# Shaping a nanobody against a Christensenella helix-turn-helix protein

The target is an HTH cro/C1-type domain-containing protein from Christensenella.

Target sequence: MVMKKFKLLRLKMYDQDITQEDIAQHIANVLNNTCSISHISDLFNGRSSWRMDEAYAVLDLLKVPHSELHKYFPKDGERSCFVQI

Starting nanobody, numbered sequentially along the chain: QVQLQESGGGLVQAGGSLRLSCAVSGIISSDSTRYWYRQAPGKQRELVAIILRNGVINYADSAKGRFTISRDNTKNTVYLQMDNLKPEDTAVYYCNARERLVYYWGQGTQVTVSS

Structure prediction before any mutation:
């Protein structure tokens, strides 16, 4: 069984028609550095950890208040319907 | 069915300005994500600017401070204001619209900046 990490974040992106490529472009734009698609893929699949500045930039892109960080970027990224912690 | 048509290209001297327009015909959301790309001869197509469905705007480094993307949702038209043009801006400029996983491309408009 394979569960997608960051389910709520992914649903918010779908609702706003925002892709992982859009996320990469936004992070690169606002943080004045490069942000590759492979880096974003690593973040969404849990192979790398989100930095706080990256997470806040994503919330800004989605027009989500920073106070909701924990909702979209939970510890370890899991929002599984099969596992609750 | 969905068609994008760029206009406003041409020949301009360095330091000058051009405003590109991209009109859309067919059934697509007027607030769908819009892109401007450019491709110089012998080079890969590169991103210039994005305006996302929710209105967020991003620019490539080469465009920051000189180019401005905007749109008029009532006319289903996106614009690229290009100021302080340089010879390296010479390229065919393409607009693109994305709705979900479907991409629509325009035919392109030539921009030539003479020194």
């Amino acid at each position: 069984m394979v569960m997608k990490k960051f389910k709520l974040l992914r649903l918010k992106m779908y609702d706003q028609d925002i892709t992982q490529e859009d996320i990469a472009q936004h992070i690169a734009n606002v943080l004045n550095n490069t942000c590759s698609i492979s880096h974003i893929s690593d973040l969404f699949n849990g192979r790398s950890s989100w930095r706080m500045d990256e997470a806040y930039a994503v919330l800004d892109l989605l027009k989500v208040p920073h106070s909701e960080l924990h909702k979209y970027f939970p510890k370890d990224g899991e929002r599984s319907c099969f596992v609750q912690i | 069915q969905v068609q994008l048509q760029e206009s406003g290209g041409g020949l301009v001297q360095a330091g000058g300005s051009l405003r590109l327009s991209c009109a859309v015909s067919g059934i697509i959301s007027s607030d769908s994500t819009r892109y401007w790309y450019r491709q110089a001869p012998g080079k890969q197509r590169e991103l210039v600017a994005i305006i996302l469905r929710n209105g967020v705007i991003n620019y490539a480094d080469s465009a920051k401070g000189r180019f401005t993307i905007s749109r008029d949702n009532t006319k289903n038209t996106v614009y690229l204001q290009m100021d302080n043009l340089k010879p390296e801006d010479t390229a065919v400029y393409y607009c693109n619209a994305r709705e979900r996983l479907v991409y629509y491309w325009g035919q392109g408009t030539q921009v030539t900046v003479s020194s």

All structures and binding effects here are model predictions, and experiments might show something different.

## Around the binder's three loops

Q: Which tag fits the variant changing asparagine 58 to aspartate: better, worse or tie?

A: Worse, by a wide predicted margin. In the binder's CDR2, Asn58 hydrogen-bonds to the target's His26 and Asn29. Aspartate is similar in shape but charged and unable to donate a hydrogen bond, which may explain why no reliable complex emerges.

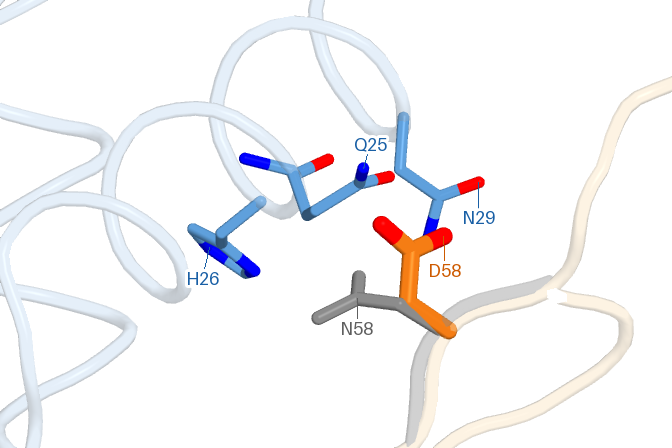
Asparagine 58 to aspartate, overlaid on the earlier pose near target Gln25, His26 and Asn29, with the old side chain gray, the new orange and the target blue. Each close-up shows one of several predicted models, with close polar atoms joined by dashes; the discussion ignores those that don't recur across predictions.

Q: May I ask whether changing threonine 33 to aspartate is bad news for binding?

A: Yes, the prediction is very bad news. Thr33, in CDR1, only grazes the target's Asp17, and the variant has no dependable pose. Repulsion between the aspartates is one possible cause.

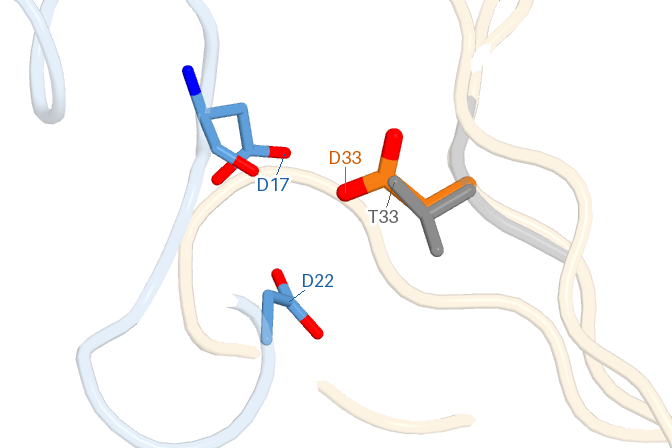
Threonine 33 to aspartate, overlaid on the earlier pose near target Asp17 and Asp22.

Q: Would you expect changing arginine 100 to lysine to help the binder engage the target?

A: No, it should hinder engagement. At this CDR3 position, either residue hydrogen-bonds to the backbone of target Tyr14 and, through its own backbone, to target Asp17. The contacts leave the loss unexplained.

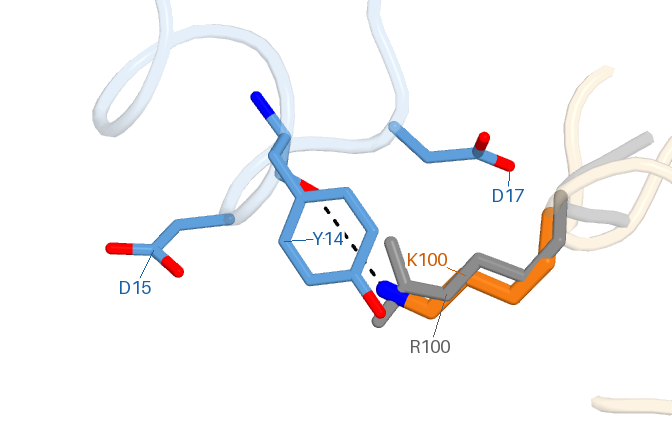
Arginine 100 to lysine, with target Tyr14, Asp15 and Asp17.

## CDR2 and neighboring CDR1

Q: Is asparagine 58 to glutamine a gain-of-affinity change?

A: No, predicted affinity is about the same. The longer amide gives up the hydrogen bonds to target His26 and Asn29 and rests against Gln25 and His26, while binder Arg100 gains packing on target Tyr14. New packing may offset the lost bonds. The starting design remains the best so far.

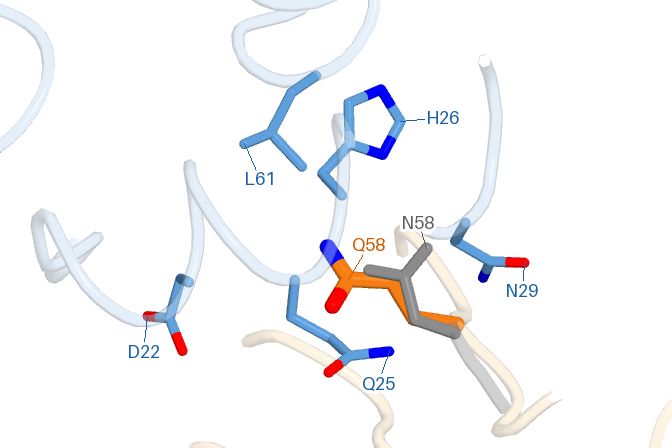
Asparagine 58 to glutamine, with target Gln25, His26 and Asn29.

Q: Better, worse or tie: how would you tag leucine 52 to tyrosine?

A: Better, the model predicts. Leu52 in CDR2 lies against the target's Asp22 and Leu61, and tyrosine also reaches Ile18, so its ring probably covers this partly hydrophobic patch more fully.

Elsewhere, binder Arg100 gains a salt bridge to target Asp17 and packing on Tyr14, and binder Val56 meets target Lys63. Binder Asn58 and Lys64 lose their hydrogen bonds to target Asn29, and Asn58 stops packing on target His26. Tyr52 is carried forward in the best design so far.

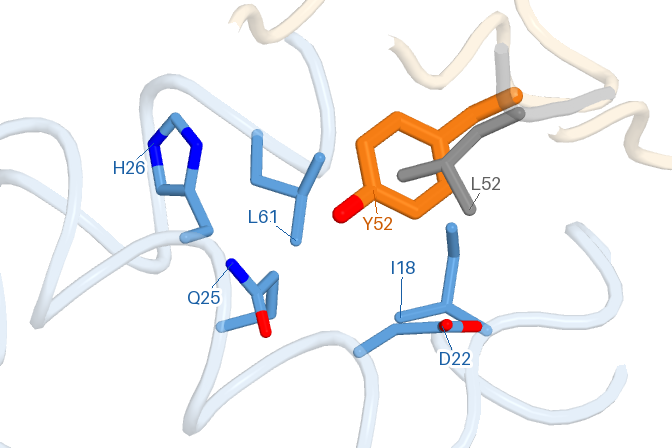
Leucine 52 to tyrosine, with target Ile18, Asp22 and Leu61.

Q: If you don't mind my asking, is isoleucine 28 to leucine bad news for binding?

A: No, the prediction is neither good nor bad. Neither residue makes lasting contact with the target from this CDR1 position, and Ile28 stays.

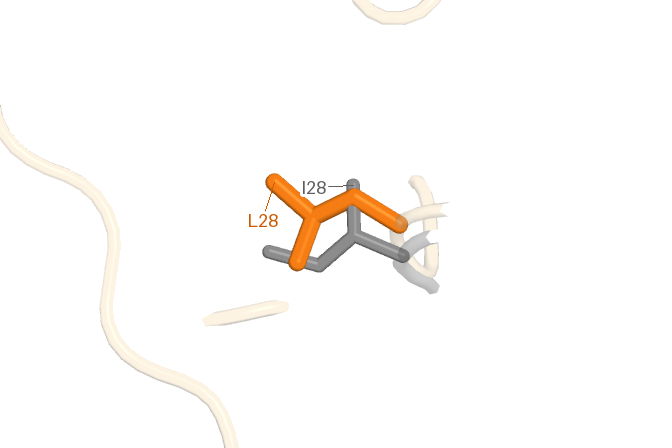
Isoleucine 28 to leucine, with no target residue close enough to draw.

Q: Should changing threonine 33 to proline help engagement?

A: No, it is expected to hinder it severely. Proline, like threonine, just brushes target Asp17. However, binder Tyr52 loses target Ile18, and binder Arg100 loses its salt bridge and backbone hydrogen bond to Asp17. Since aspartate also fares poorly here, threonine may help position the neighboring loops.

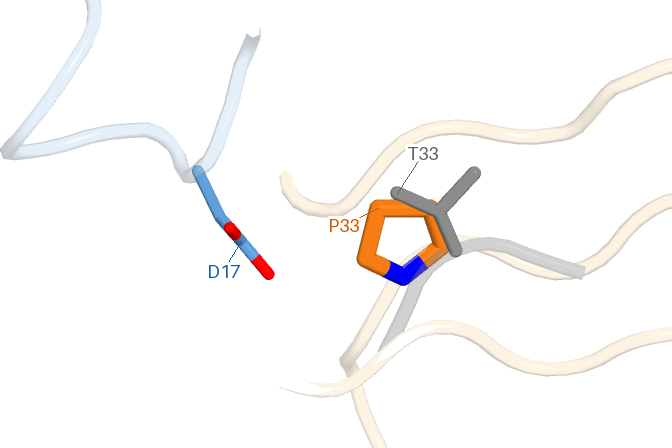
Threonine 33 to proline, with target Asp17.

## The CDR2 strand facing the target's helices

Q: Does changing asparagine 58 to proline bring a gain in affinity?

A: No, predicted affinity falls sharply. In the best design so far, Asn58 hydrogen-bonds to target His26 and leans on Asn29, whereas proline hardly reaches either. Binder Tyr37 gains a hydrogen bond to target Gln25, but binder Arg100 loses its bonds to target Tyr14 and Asp17. Proline may distort the strand and shift the whole binder.

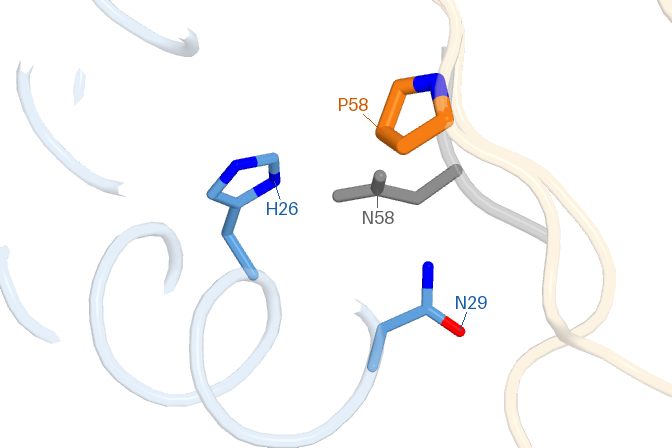
Asparagine 58 to proline, with target His26 and Asn29.

Q: What tag goes on tyrosine 59 to histidine: better, worse or tie?

A: A predicted tie. This binder position hydrogen-bonds to target Asn29 through its backbone, which histidine does equally well. Tyr59 stays.

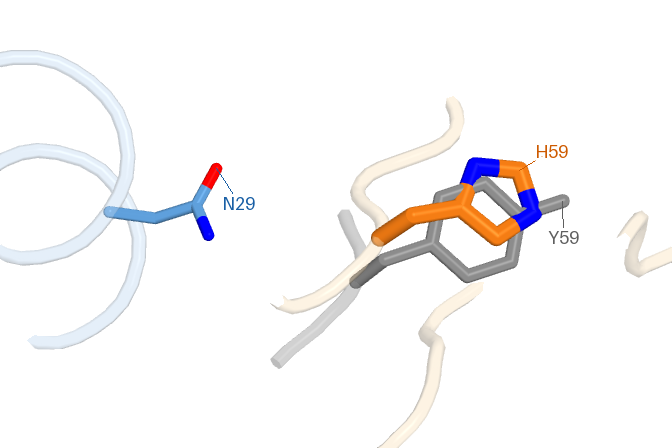
Tyrosine 59 to histidine, with target Asn29.

Q: Might I ask whether valine 56 to glutamate is bad news for binding?

A: Yes, very bad news in the model, which finds no convincing complex. Binder Val56 nestles against target Leu61 and Lys63. Although lysine could attract glutamate, a charge probably fits poorly against the leucine, with target Asp60 also nearby.

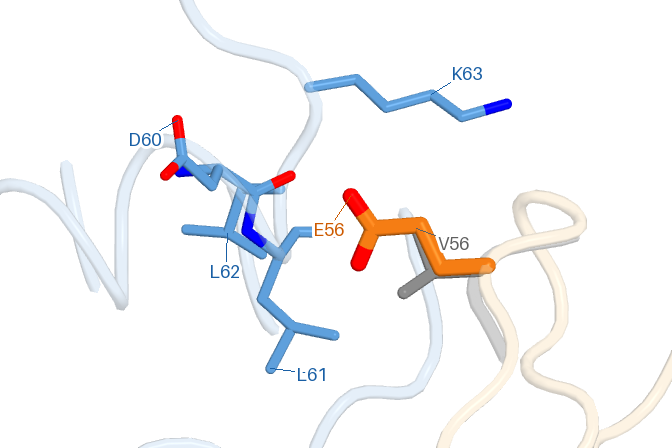
Valine 56 to glutamate, overlaid on the earlier pose near target Asp60, Leu61, Leu62 and Lys63.

Q: With Tyr52 in the binder, would you expect asparagine 58 to aspartate to help engagement?

A: No, it should hinder it greatly. Asn58's contacts with target His26 and Asn29 again give way to an uncertain pose, suggesting that a negative charge is unwelcome here in either background.

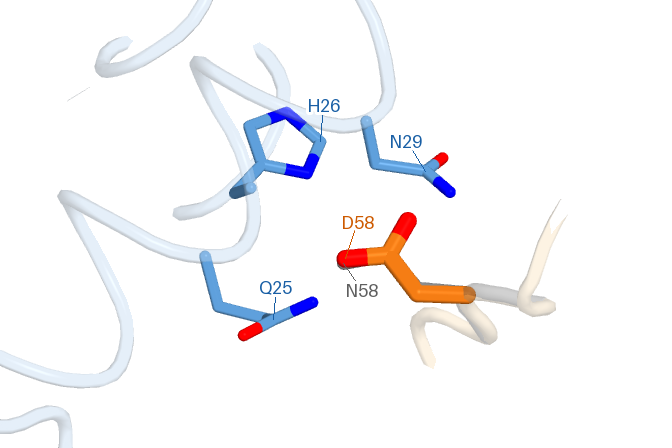
Asparagine 58 to aspartate, overlaid on the earlier pose near target Gln25, His26 and Asn29.

Q: Is asparagine 58 to alanine a gain-of-affinity change?

A: No, it reduces predicted affinity. Alanine loses the hydrogen bond to target His26 and scarcely meets Asn29. Given the earlier tie with glutamine, the site seems to prefer a neutral polar side chain long enough to reach the helix.

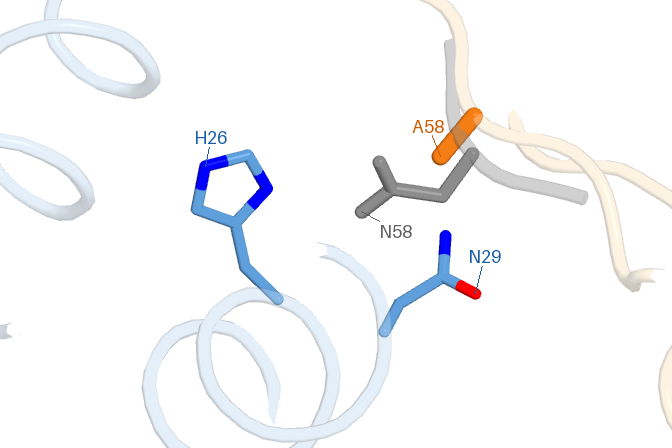
Asparagine 58 to alanine, with target His26 and Asn29.

## CDR3 and the turn of CDR2

Q: Would you tag arginine 98 to threonine as better, worse or tie?

A: Far worse, as predicted by a model that cannot place the variant with confidence. Arg98 in CDR3 forms salt bridges with the target's Asp17 and Asp22 and hydrogen-bonds to Asp17's backbone. Threonine has neither the reach nor the charge for that role.

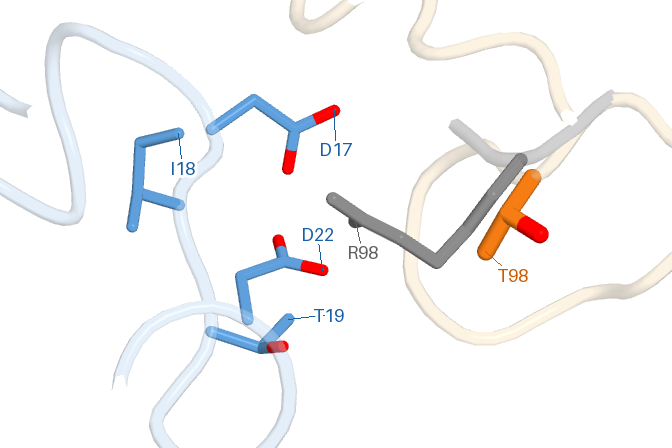
Arginine 98 to threonine, overlaid on the earlier pose near target Asp17, Thr19 and Asp22.

Q: I would like to ask: is asparagine 54 to threonine bad news for binding?

A: No, the prediction is very good news. Asn54 in CDR2 hydrogen-bonds to the target's Gln16, Lys63 and Leu61 backbone. Threonine keeps the Leu61 bond and packing on Gln16, lets go of Lys63 and the Gln16 bond, and adds packing on Ile18. Its methyl group may suit this partly nonpolar spot.

Meanwhile, binder Asn58 regains its hydrogen bond to target Asn29, and binder Tyr35 loses its bond to target Asp22. Thr54 joins Tyr52 in the best design so far.

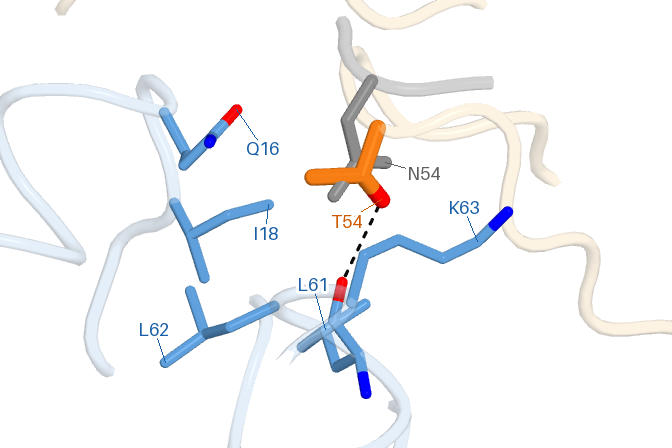
Asparagine 54 to threonine, with target Gln16, Ile18, Leu61 and Lys63.

Q: Would you expect arginine 53 to lysine to help engagement?

A: No, modelled engagement seems unaffected. Both positively charged side chains only skim the target's Gln16 and Asp17 from this CDR2 position. Arg53 stays.

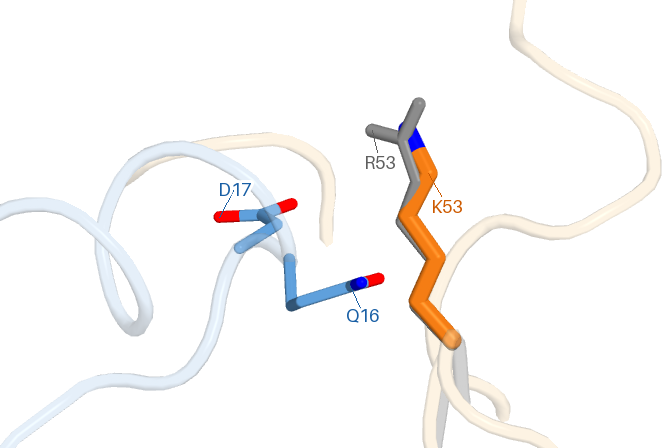
Arginine 53 to lysine, with target Gln16 and Asp17.

Q: Is there affinity to gain from changing arginine 98 to methionine?

A: No, a large loss is predicted, with no trustworthy pose. Methionine offers much of arginine's length but cannot form salt bridges with target Asp17 and Asp22. Taken with threonine, this suggests that the charged tip is what matters.

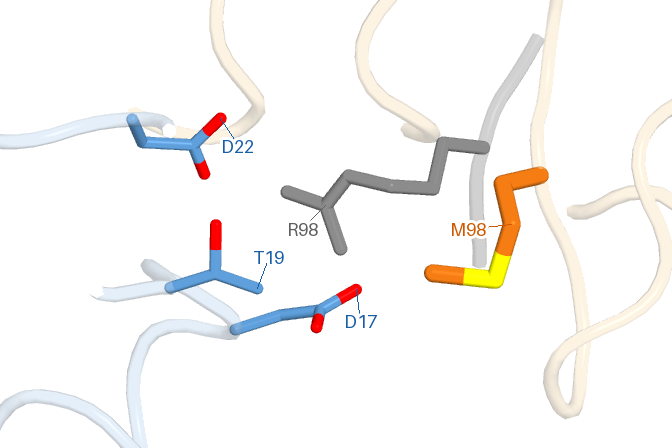
Arginine 98 to methionine, overlaid on the earlier pose near target Asp17, Thr19 and Asp22.

Q: How would you tag tyrosine 52 to leucine: better, worse or tie?

A: Much worse, in the prediction. The binder gives up the ring that covers target Ile18, Asp22 and Leu61, and no reliable complex is found. Leucine does support a pose in the starting design, so the benefit of binder Thr54 may depend on Tyr52.

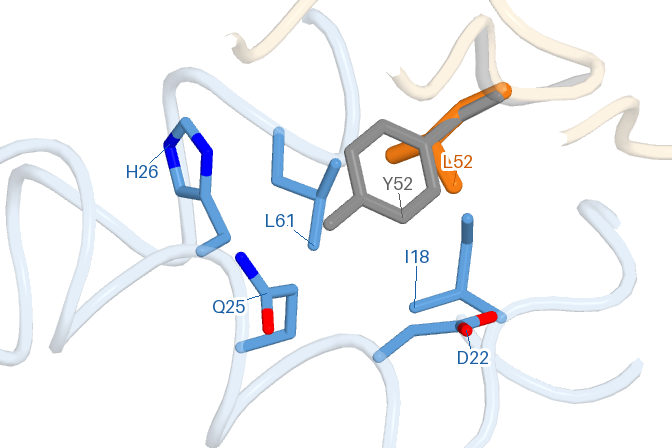
Tyrosine 52 to leucine, overlaid on the earlier pose near target Ile18, Asp22 and Leu61.

Q: May I ask if arginine 53 to glutamine is bad news for binding?

A: Yes, it is predicted to be very bad news. Arginine only skims target Gln16 and Asp17, while glutamine packs on Gln16, and binder Arg100 loses its packing on target Tyr14. Because lysine is tolerated, positive charge near the target's Asp15 and Asp17 probably counts even without close contact.

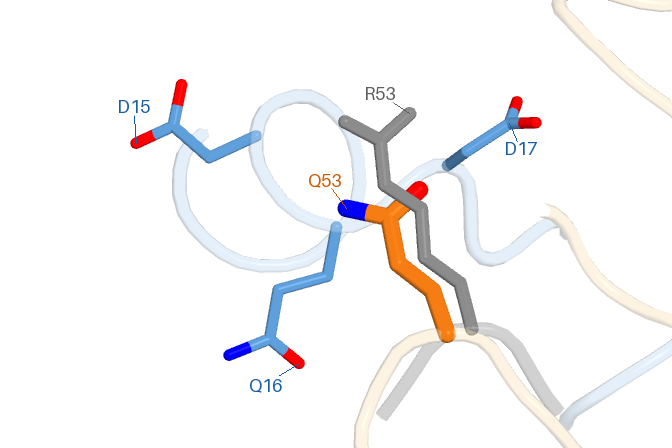
Arginine 53 to glutamine, with target Asp15, Gln16 and Asp17.

## The whole interface

The best design overall combines leucine 52 to tyrosine with asparagine 54 to threonine. It is predicted to bind far better than the start, with a confidently modelled interface.

Final nanobody: QVQLQESGGGLVQAGGSLRLSCAVSGIISSDSTRYWYRQAPGKQRELVAIIYRTGVINYADSAKGRFTISRDNTKNTVYLQMDNLKPEDTAVYYCNARERLVYYWGQGTQVTVSS

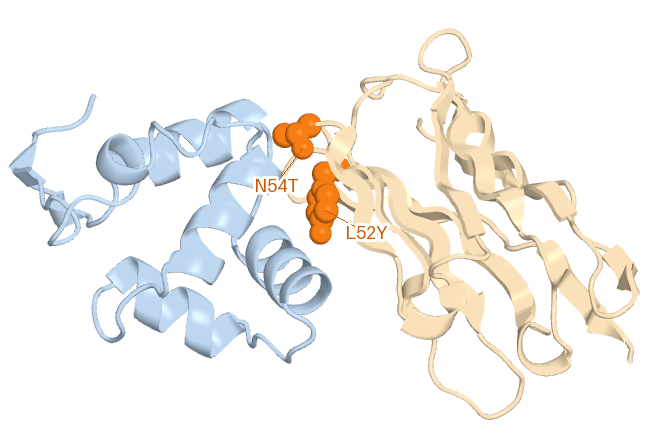
The final complex, with the target pale blue, the binder pale orange and the changed side chains as orange spheres.

The predictions favor positive charge facing the target's acidic residues: binder Arg98 against Asp17 and Asp22, Arg100 against Asp17 and Tyr14, and arginine or lysine at binder position 53. Around the target's Ile18 and Leu61, they favor the binder's aromatic Tyr52, compact Thr54 and nonpolar Val56. A neutral amide at binder position 58 suits the helix bearing target His26 and Asn29, while framework Leu47 and CDR2 Ile50 rest on target Gln25.

The conservative changes at binder positions 28 and 59 make little predicted difference. The predictions argue against acidic residues at 33, 56 and 58, proline at 33 or 58, alanine at 58, lysine at 100, a return to leucine at 52, and removing the positive charge at 53 or 98.